# Side-chain replacements in a minibinder against Phalera flavescens lysozyme

The starting design is a helical minibinder of 79 residues, modelled with its first two helices lying against lysozyme from Phalera flavescens.

Target sequence: MSLHSLTAALLFCWLMTAVRCSSEYAALWTDDDGDTGPLSAACMRCICETTTGVSVPAGGALFNISYTYWAYAFGISGSEQRDEYNACVSSPWCAARTVQHNMRLFLPECVRRSPQRAPCETALALHTFGAQAACLRELDVGVRTRLRTCLDRQVQQWLTTNVN

Starting binder: MKILEVFGAFVDLGGDYNPKLLAELLKKVKENKKNGIKFKDGTTVEEVKKSPEFKALKEAVEKDDSSPELKELLKEIEA

The binder's Met1, Ile3, Val6, Leu25 and Lys28 gather around the target's Trp158. Along the same target helix, binder Phe10 meets Val155, Leu13 meets Arg148 and Leu151, and Leu21 and Glu24 meet Leu159. Binder Asp12 hydrogen-bonds to target Ser40 and Cys120, while binder Asp16 lies by Arg148 and Glu121.

All structures and binding changes here come from computational prediction, and none is measured. Each trial makes one replacement in the running best and is compared with it.

## The edge of helix 1 and the surface of helix 4

In trial 1, V11E is predicted to be neutral. Binder Val11 only grazes target Pro119, and glutamate does the same. Although binder Leu21 picks up a contact with target Asp152, the new charge has no evident partner. The starting design remains the running best.

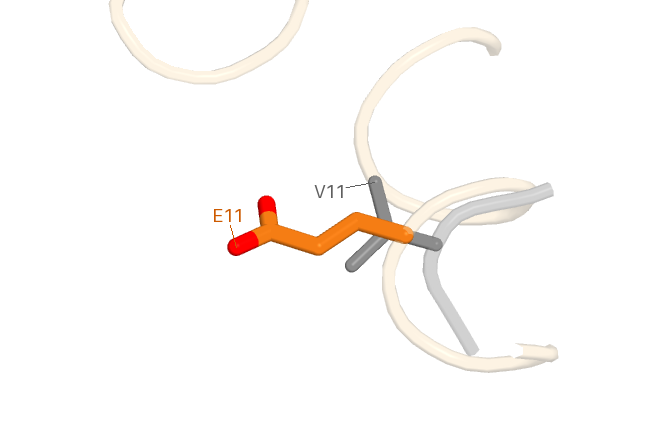
V11E, with the old side chain in gray and the new in orange; target residues, blue in these close-ups, are too distant to appear here. Only one of the repeated predictions is pictured each time, with dashes for its possible hydrogen bonds; only those that persist from model to model count as bonds in the text.

Trial 2, A56E, is also computed to make no real difference. Neither alanine nor glutamate at this helix 4 position keeps up any contact with the target, so the interface probably has little way to register the change. Ala56 stays.

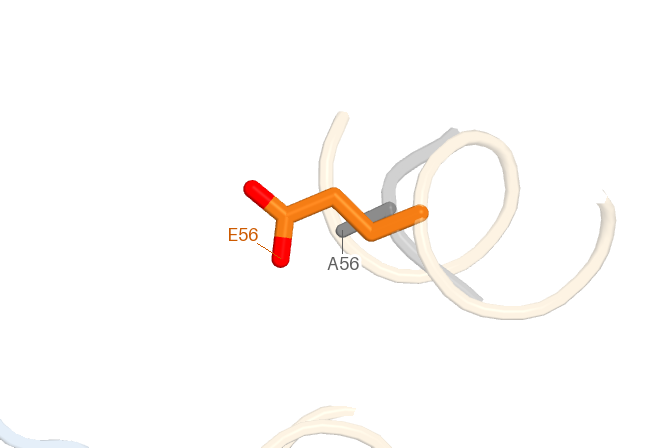
A56E, with no target residue near enough to be drawn.

## Around the target's Val155 and Trp158

L25F, in trial 3, is predicted to be beneficial. Leu25, on the binder's helix 2, rests against target Trp158, and phenylalanine keeps that contact while also reaching Leu159. A broad aromatic ring plausibly covers this hydrophobic surface more fully than leucine can. The L25F design becomes the running best.

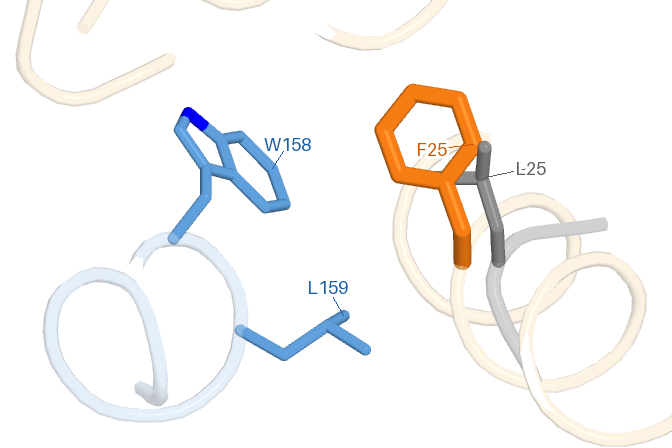
L25F beside target Trp158 and Leu159.

Trial 4 brings F10L, and the prediction is neutral. Leucine takes over the phenylalanine's contact with target Val155, suggesting that an aromatic ring is not essential here. Elsewhere, binder Asp12 gains a contact with target Leu151, and binder Lys28 loses its hydrogen bond to the backbone of Asn162. Phe10 is retained.

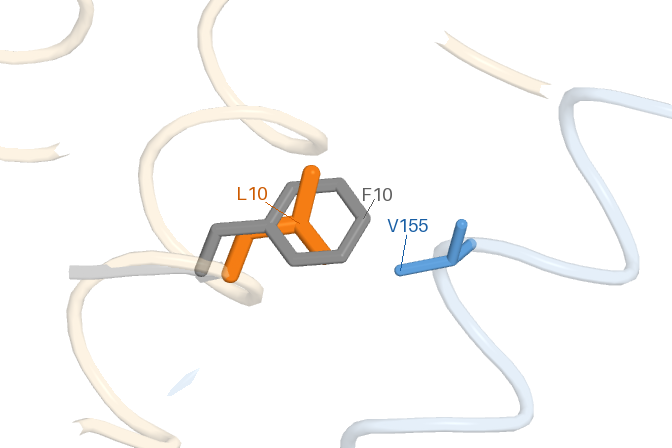
F10L next to target Val155.

With M1V, in trial 5, the design is expected to be a much weaker binder. Met1 lies across target Gln154 and Trp158, whereas the valine variant cannot be placed on the target with any confidence. Methionine's long, flexible chain may span a gap that short, branched valine cannot, though no reliable structure shows this. Met1 stays.

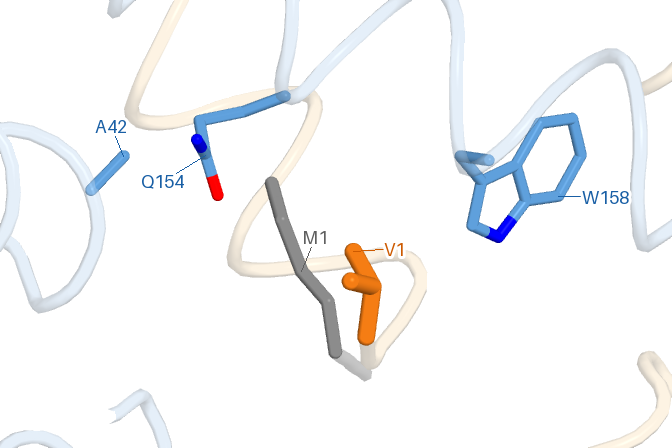
M1V with target Ala42, Gln154 and Trp158.

Trial 6, F39L, is computed to be unfavorable. In the running best, Phe39 reaches from a binder loop to target Trp158, but leucine makes no lasting contact with the target. The smaller side chain seems to fall short of the tryptophan, and the replacement is dropped.

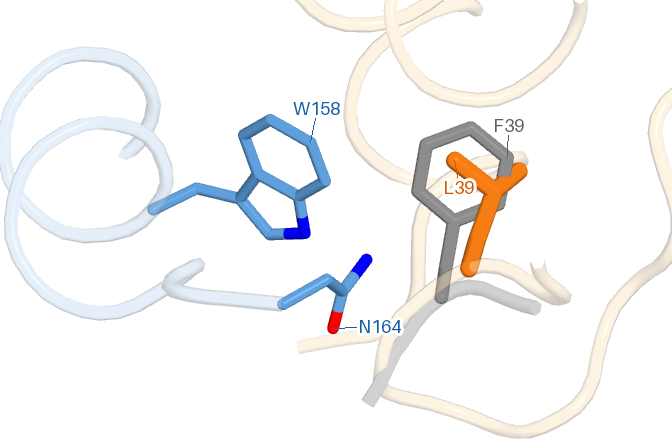
F39L near target Trp158 and Asn164.

## Helix 1 and the surface around Ser40

In trial 7, D12N is predicted to be strongly deleterious. Binder Asp12 hydrogen-bonds to both the side chain and backbone of target Ser40, touches Cys43, and forms a backbone-to-backbone hydrogen bond with Cys120. With asparagine, the model finds no dependable binding arrangement. The two side chains are nearly the same size, so the likely cause is chemical: an amide lacks the negative charge and turns one hydrogen-bond acceptor into a donor. Asp12 is kept.

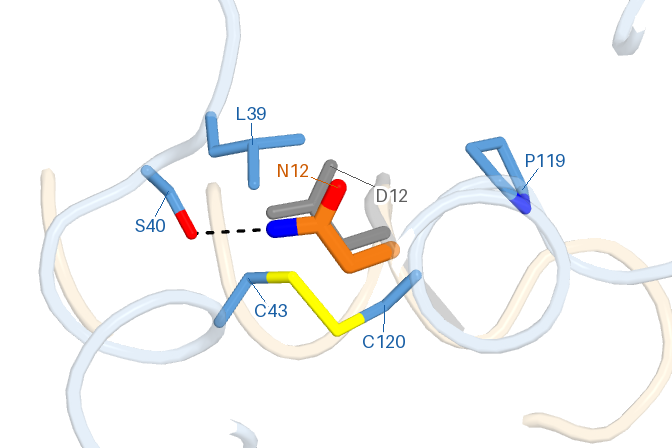
D12N among target Leu39, Ser40, Cys43, Pro119 and Cys120.

G8Y, trial 8, is computed to be highly unfavorable. Binder Gly8 just brushes target Ser40, and tyrosine does no more despite its bulk. Binder Leu21 gains a contact with Asp152, but binder Asp12, Glu24 and Lys28 lose theirs with Cys43, Leu159 and Trp158, respectively. Such scattered losses suggest that accommodating the rigid ring shifts the binder. Tyrosine is not adopted.

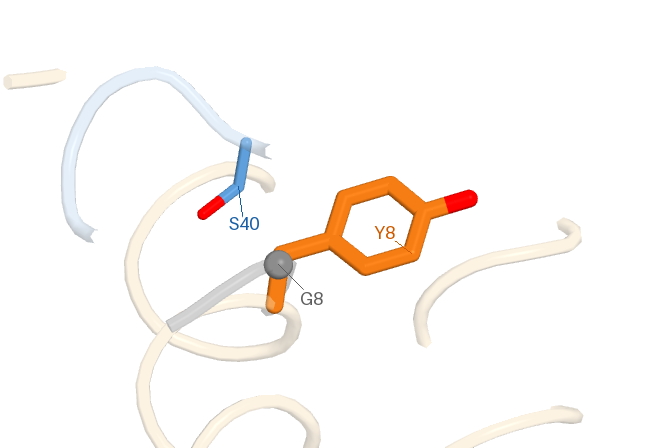
G8Y beside target Ser40.

Trial 9 introduces I3D, which is expected to give a far weaker binder. Ile3 is one of the hydrophobic binder residues against target Trp158, and the aspartate variant's placement is too uncertain to read contacts from. A carboxylate is costly to strip of water and probably makes a poor neighbor for the tryptophan's nonpolar face. Ile3 remains.

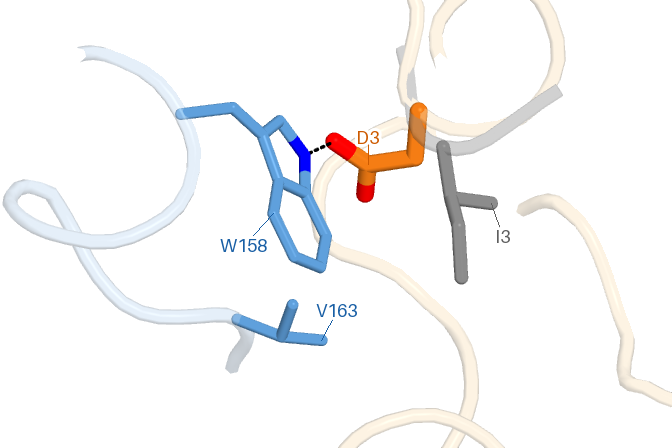
I3D with target Trp158 and Val163.

For E5P, in trial 10, the predicted effect is severely deleterious. Binder Glu5 leans on target Ala41, while the proline variant yields no trustworthy complex. Proline lacks a backbone NH and restricts backbone geometry, so it may distort the start of helix 1 as well as removing that contact. The running best is unchanged.

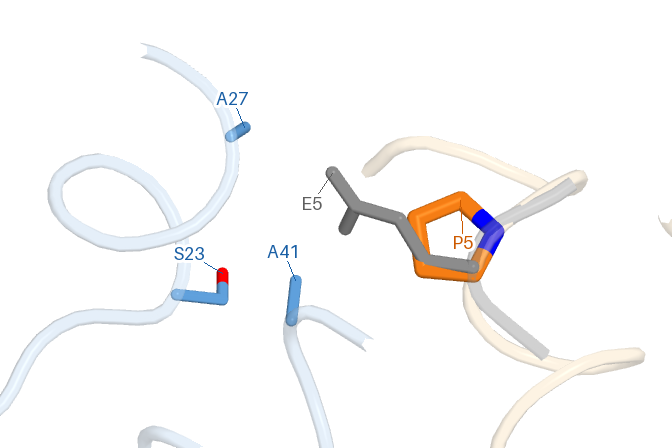
E5P near target Ser23, Ala27 and Ala41.

Trial 11, G8K, is computed to be favorable. Where glycine only skims target Ser40, lysine lies along Leu39 and Ser40 and hydrogen-bonds to Thr36 and the backbone of Gly37. Binder Glu5 also gains a hydrogen bond to the backbone of Ala41, and Leu21 reaches Asp152, although Lys28 loses touch with Trp158.

Tyrosine and lysine are both much larger than glycine, so size alone cannot explain their opposite results. The likely difference is that a slender, flexible chain can follow the target loop and deliver a hydrogen-bond donor to it. G8K joins L25F in the running best.

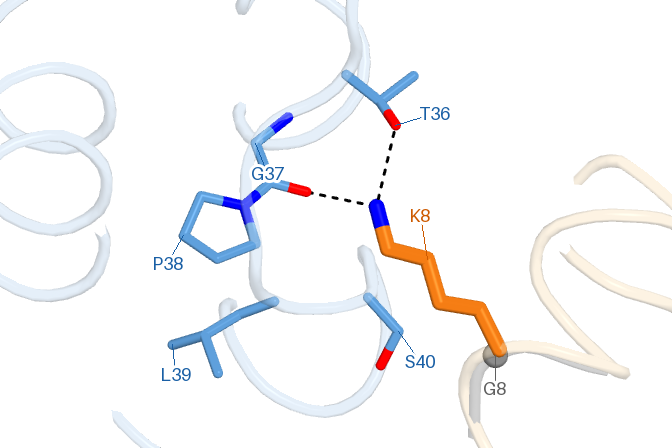
G8K alongside target Thr36, Gly37, Pro38, Leu39 and Ser40.

## Along the target helix from Arg148 to Leu159

E24K, in trial 12, is predicted to be deleterious. Glutamate and lysine at this helix 2 position both touch target Leu159, so the local contacts do not explain the result. The variant does lose the distant hydrogen bond from binder Lys8 to target Thr36, but how the charge reversal would cause that is unclear. Glu24 stays.

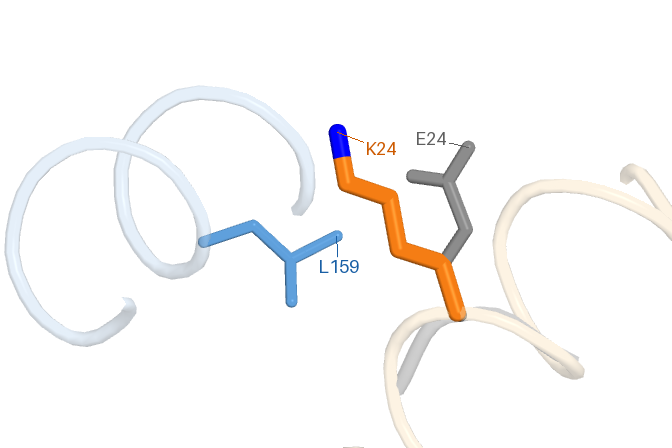
E24K next to target Leu159.

In trial 13, D16Y is expected to make a much weaker binder. In the running best, Asp16, in the loop after helix 1, forms a salt bridge with target Arg148 while sitting near the like-charged Glu121. Tyrosine touches Ala118, Glu121 and Arg148 but cannot form that bridge, and binder Glu5 loses its packing against Ala41. The ion pair appears to be worth more than added surface contact and relief from repulsion together. Asp16 is retained.

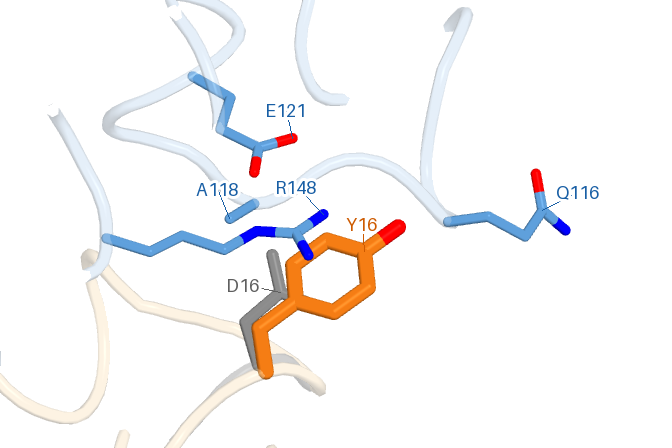
D16Y with target Gln116, Ala118, Glu121 and Arg148.

Trial 14, F10I, is computed to be unfavorable. Isoleucine still meets target Val155, but binder Met1 no longer rests against Trp158. Since leucine is tolerated in an earlier background, shape may be the issue: isoleucine branches close to the backbone and could fit less comfortably in helix 1. It is not carried forward.

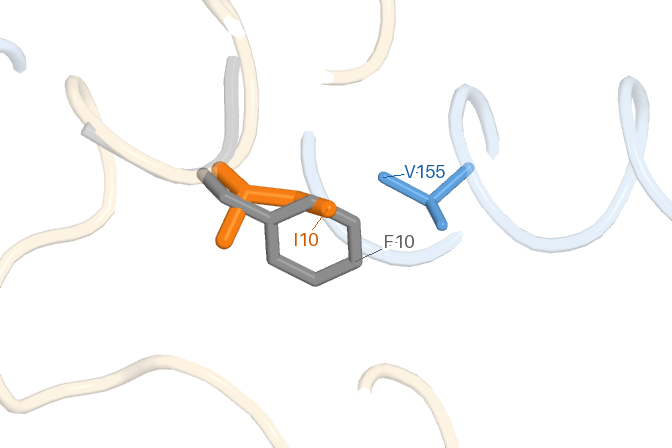
F10I beside target Val155.

The prediction for L13Q, trial 15, is beneficial. Glutamine keeps the leucine's contact with target Leu151 and adds no new one, while binder Phe25 loses its contact with Leu159. The contacts therefore do not account for the gain. A polar amide might suit a spot near the target's charged Arg148 and Asp152, but that is conjecture. L13Q enters the running best.

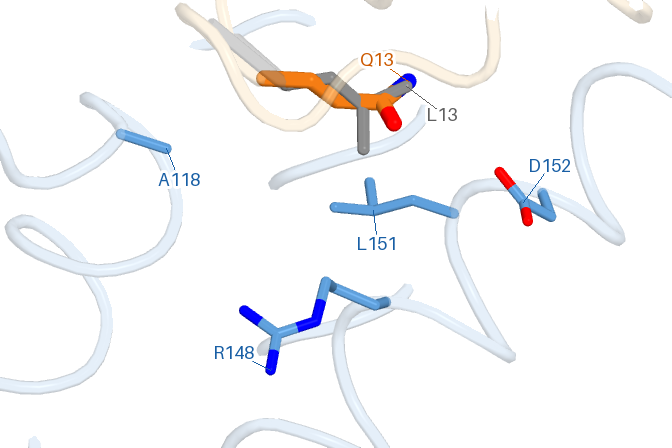
L13Q among target Ala118, Arg148, Leu151 and Asp152.

With F10K, in trial 16, the computed effect is unfavorable. Lysine maintains contact with target Val155, and binder Gln13 gains a hydrogen bond to Asp152, but binder Glu5 loses its packing against Ala41. A narrow, charged side chain probably covers the hydrophobic valine less well than phenylalanine or leucine does. Phe10 stays.

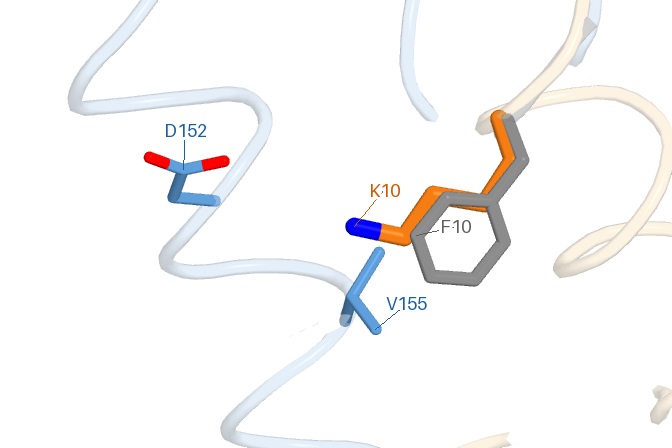
F10K with target Asp152 and Val155.

## The resulting interface

The overall best design carries G8K+L13Q+L25F. It is expected to be a much stronger binder than the starting design, and its interface is predicted with confidence.

Final binder: MKILEVFKAFVDQGGDYNPKLLAEFLKKVKENKKNGIKFKDGTTVEEVKKSPEFKALKEAVEKDDSSPELKELLKEIEA

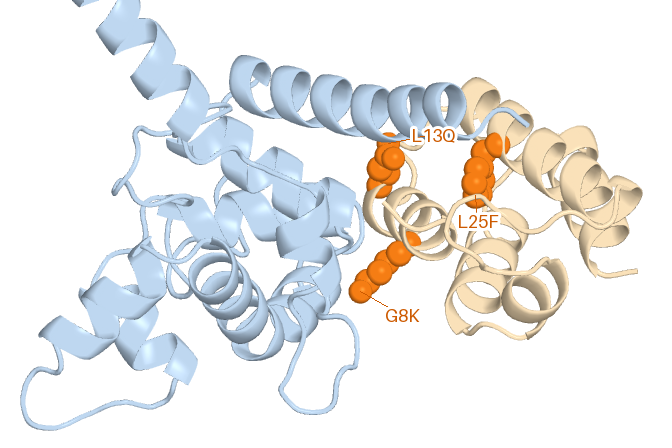
The whole final complex, with the target in pale blue, the binder in pale orange and side chains that differ from the start as orange spheres.

## What this target wants from a binder

The predictions favor generous hydrophobic coverage of target Trp158, supplied by binder Met1, Ile3, Val6, Phe25 and Phe39. Phenylalanine is preferred to leucine at both 25 and 39. Against target Val155, binder position 10 accepts phenylalanine or leucine, with isoleucine and lysine faring worse.

On the polar side, they favor specific partners: binder Asp12 for target Ser40, Asp16 for Arg148, and a flexible Lys8 for the loop from Thr36 to Ser40. Glutamine at 13 and glutamate at 24 are also preferred, for reasons the contacts leave open. Binder positions 11 and 56 take glutamate with no apparent gain or cost.

The changes to avoid, according to these predictions, are shortening Met1 to valine, putting an acid at 3, a proline at 5 or a bulky ring at 8, and removing the carboxylate at 12 or 16. At position 12, even the closely similar asparagine is a poor substitute.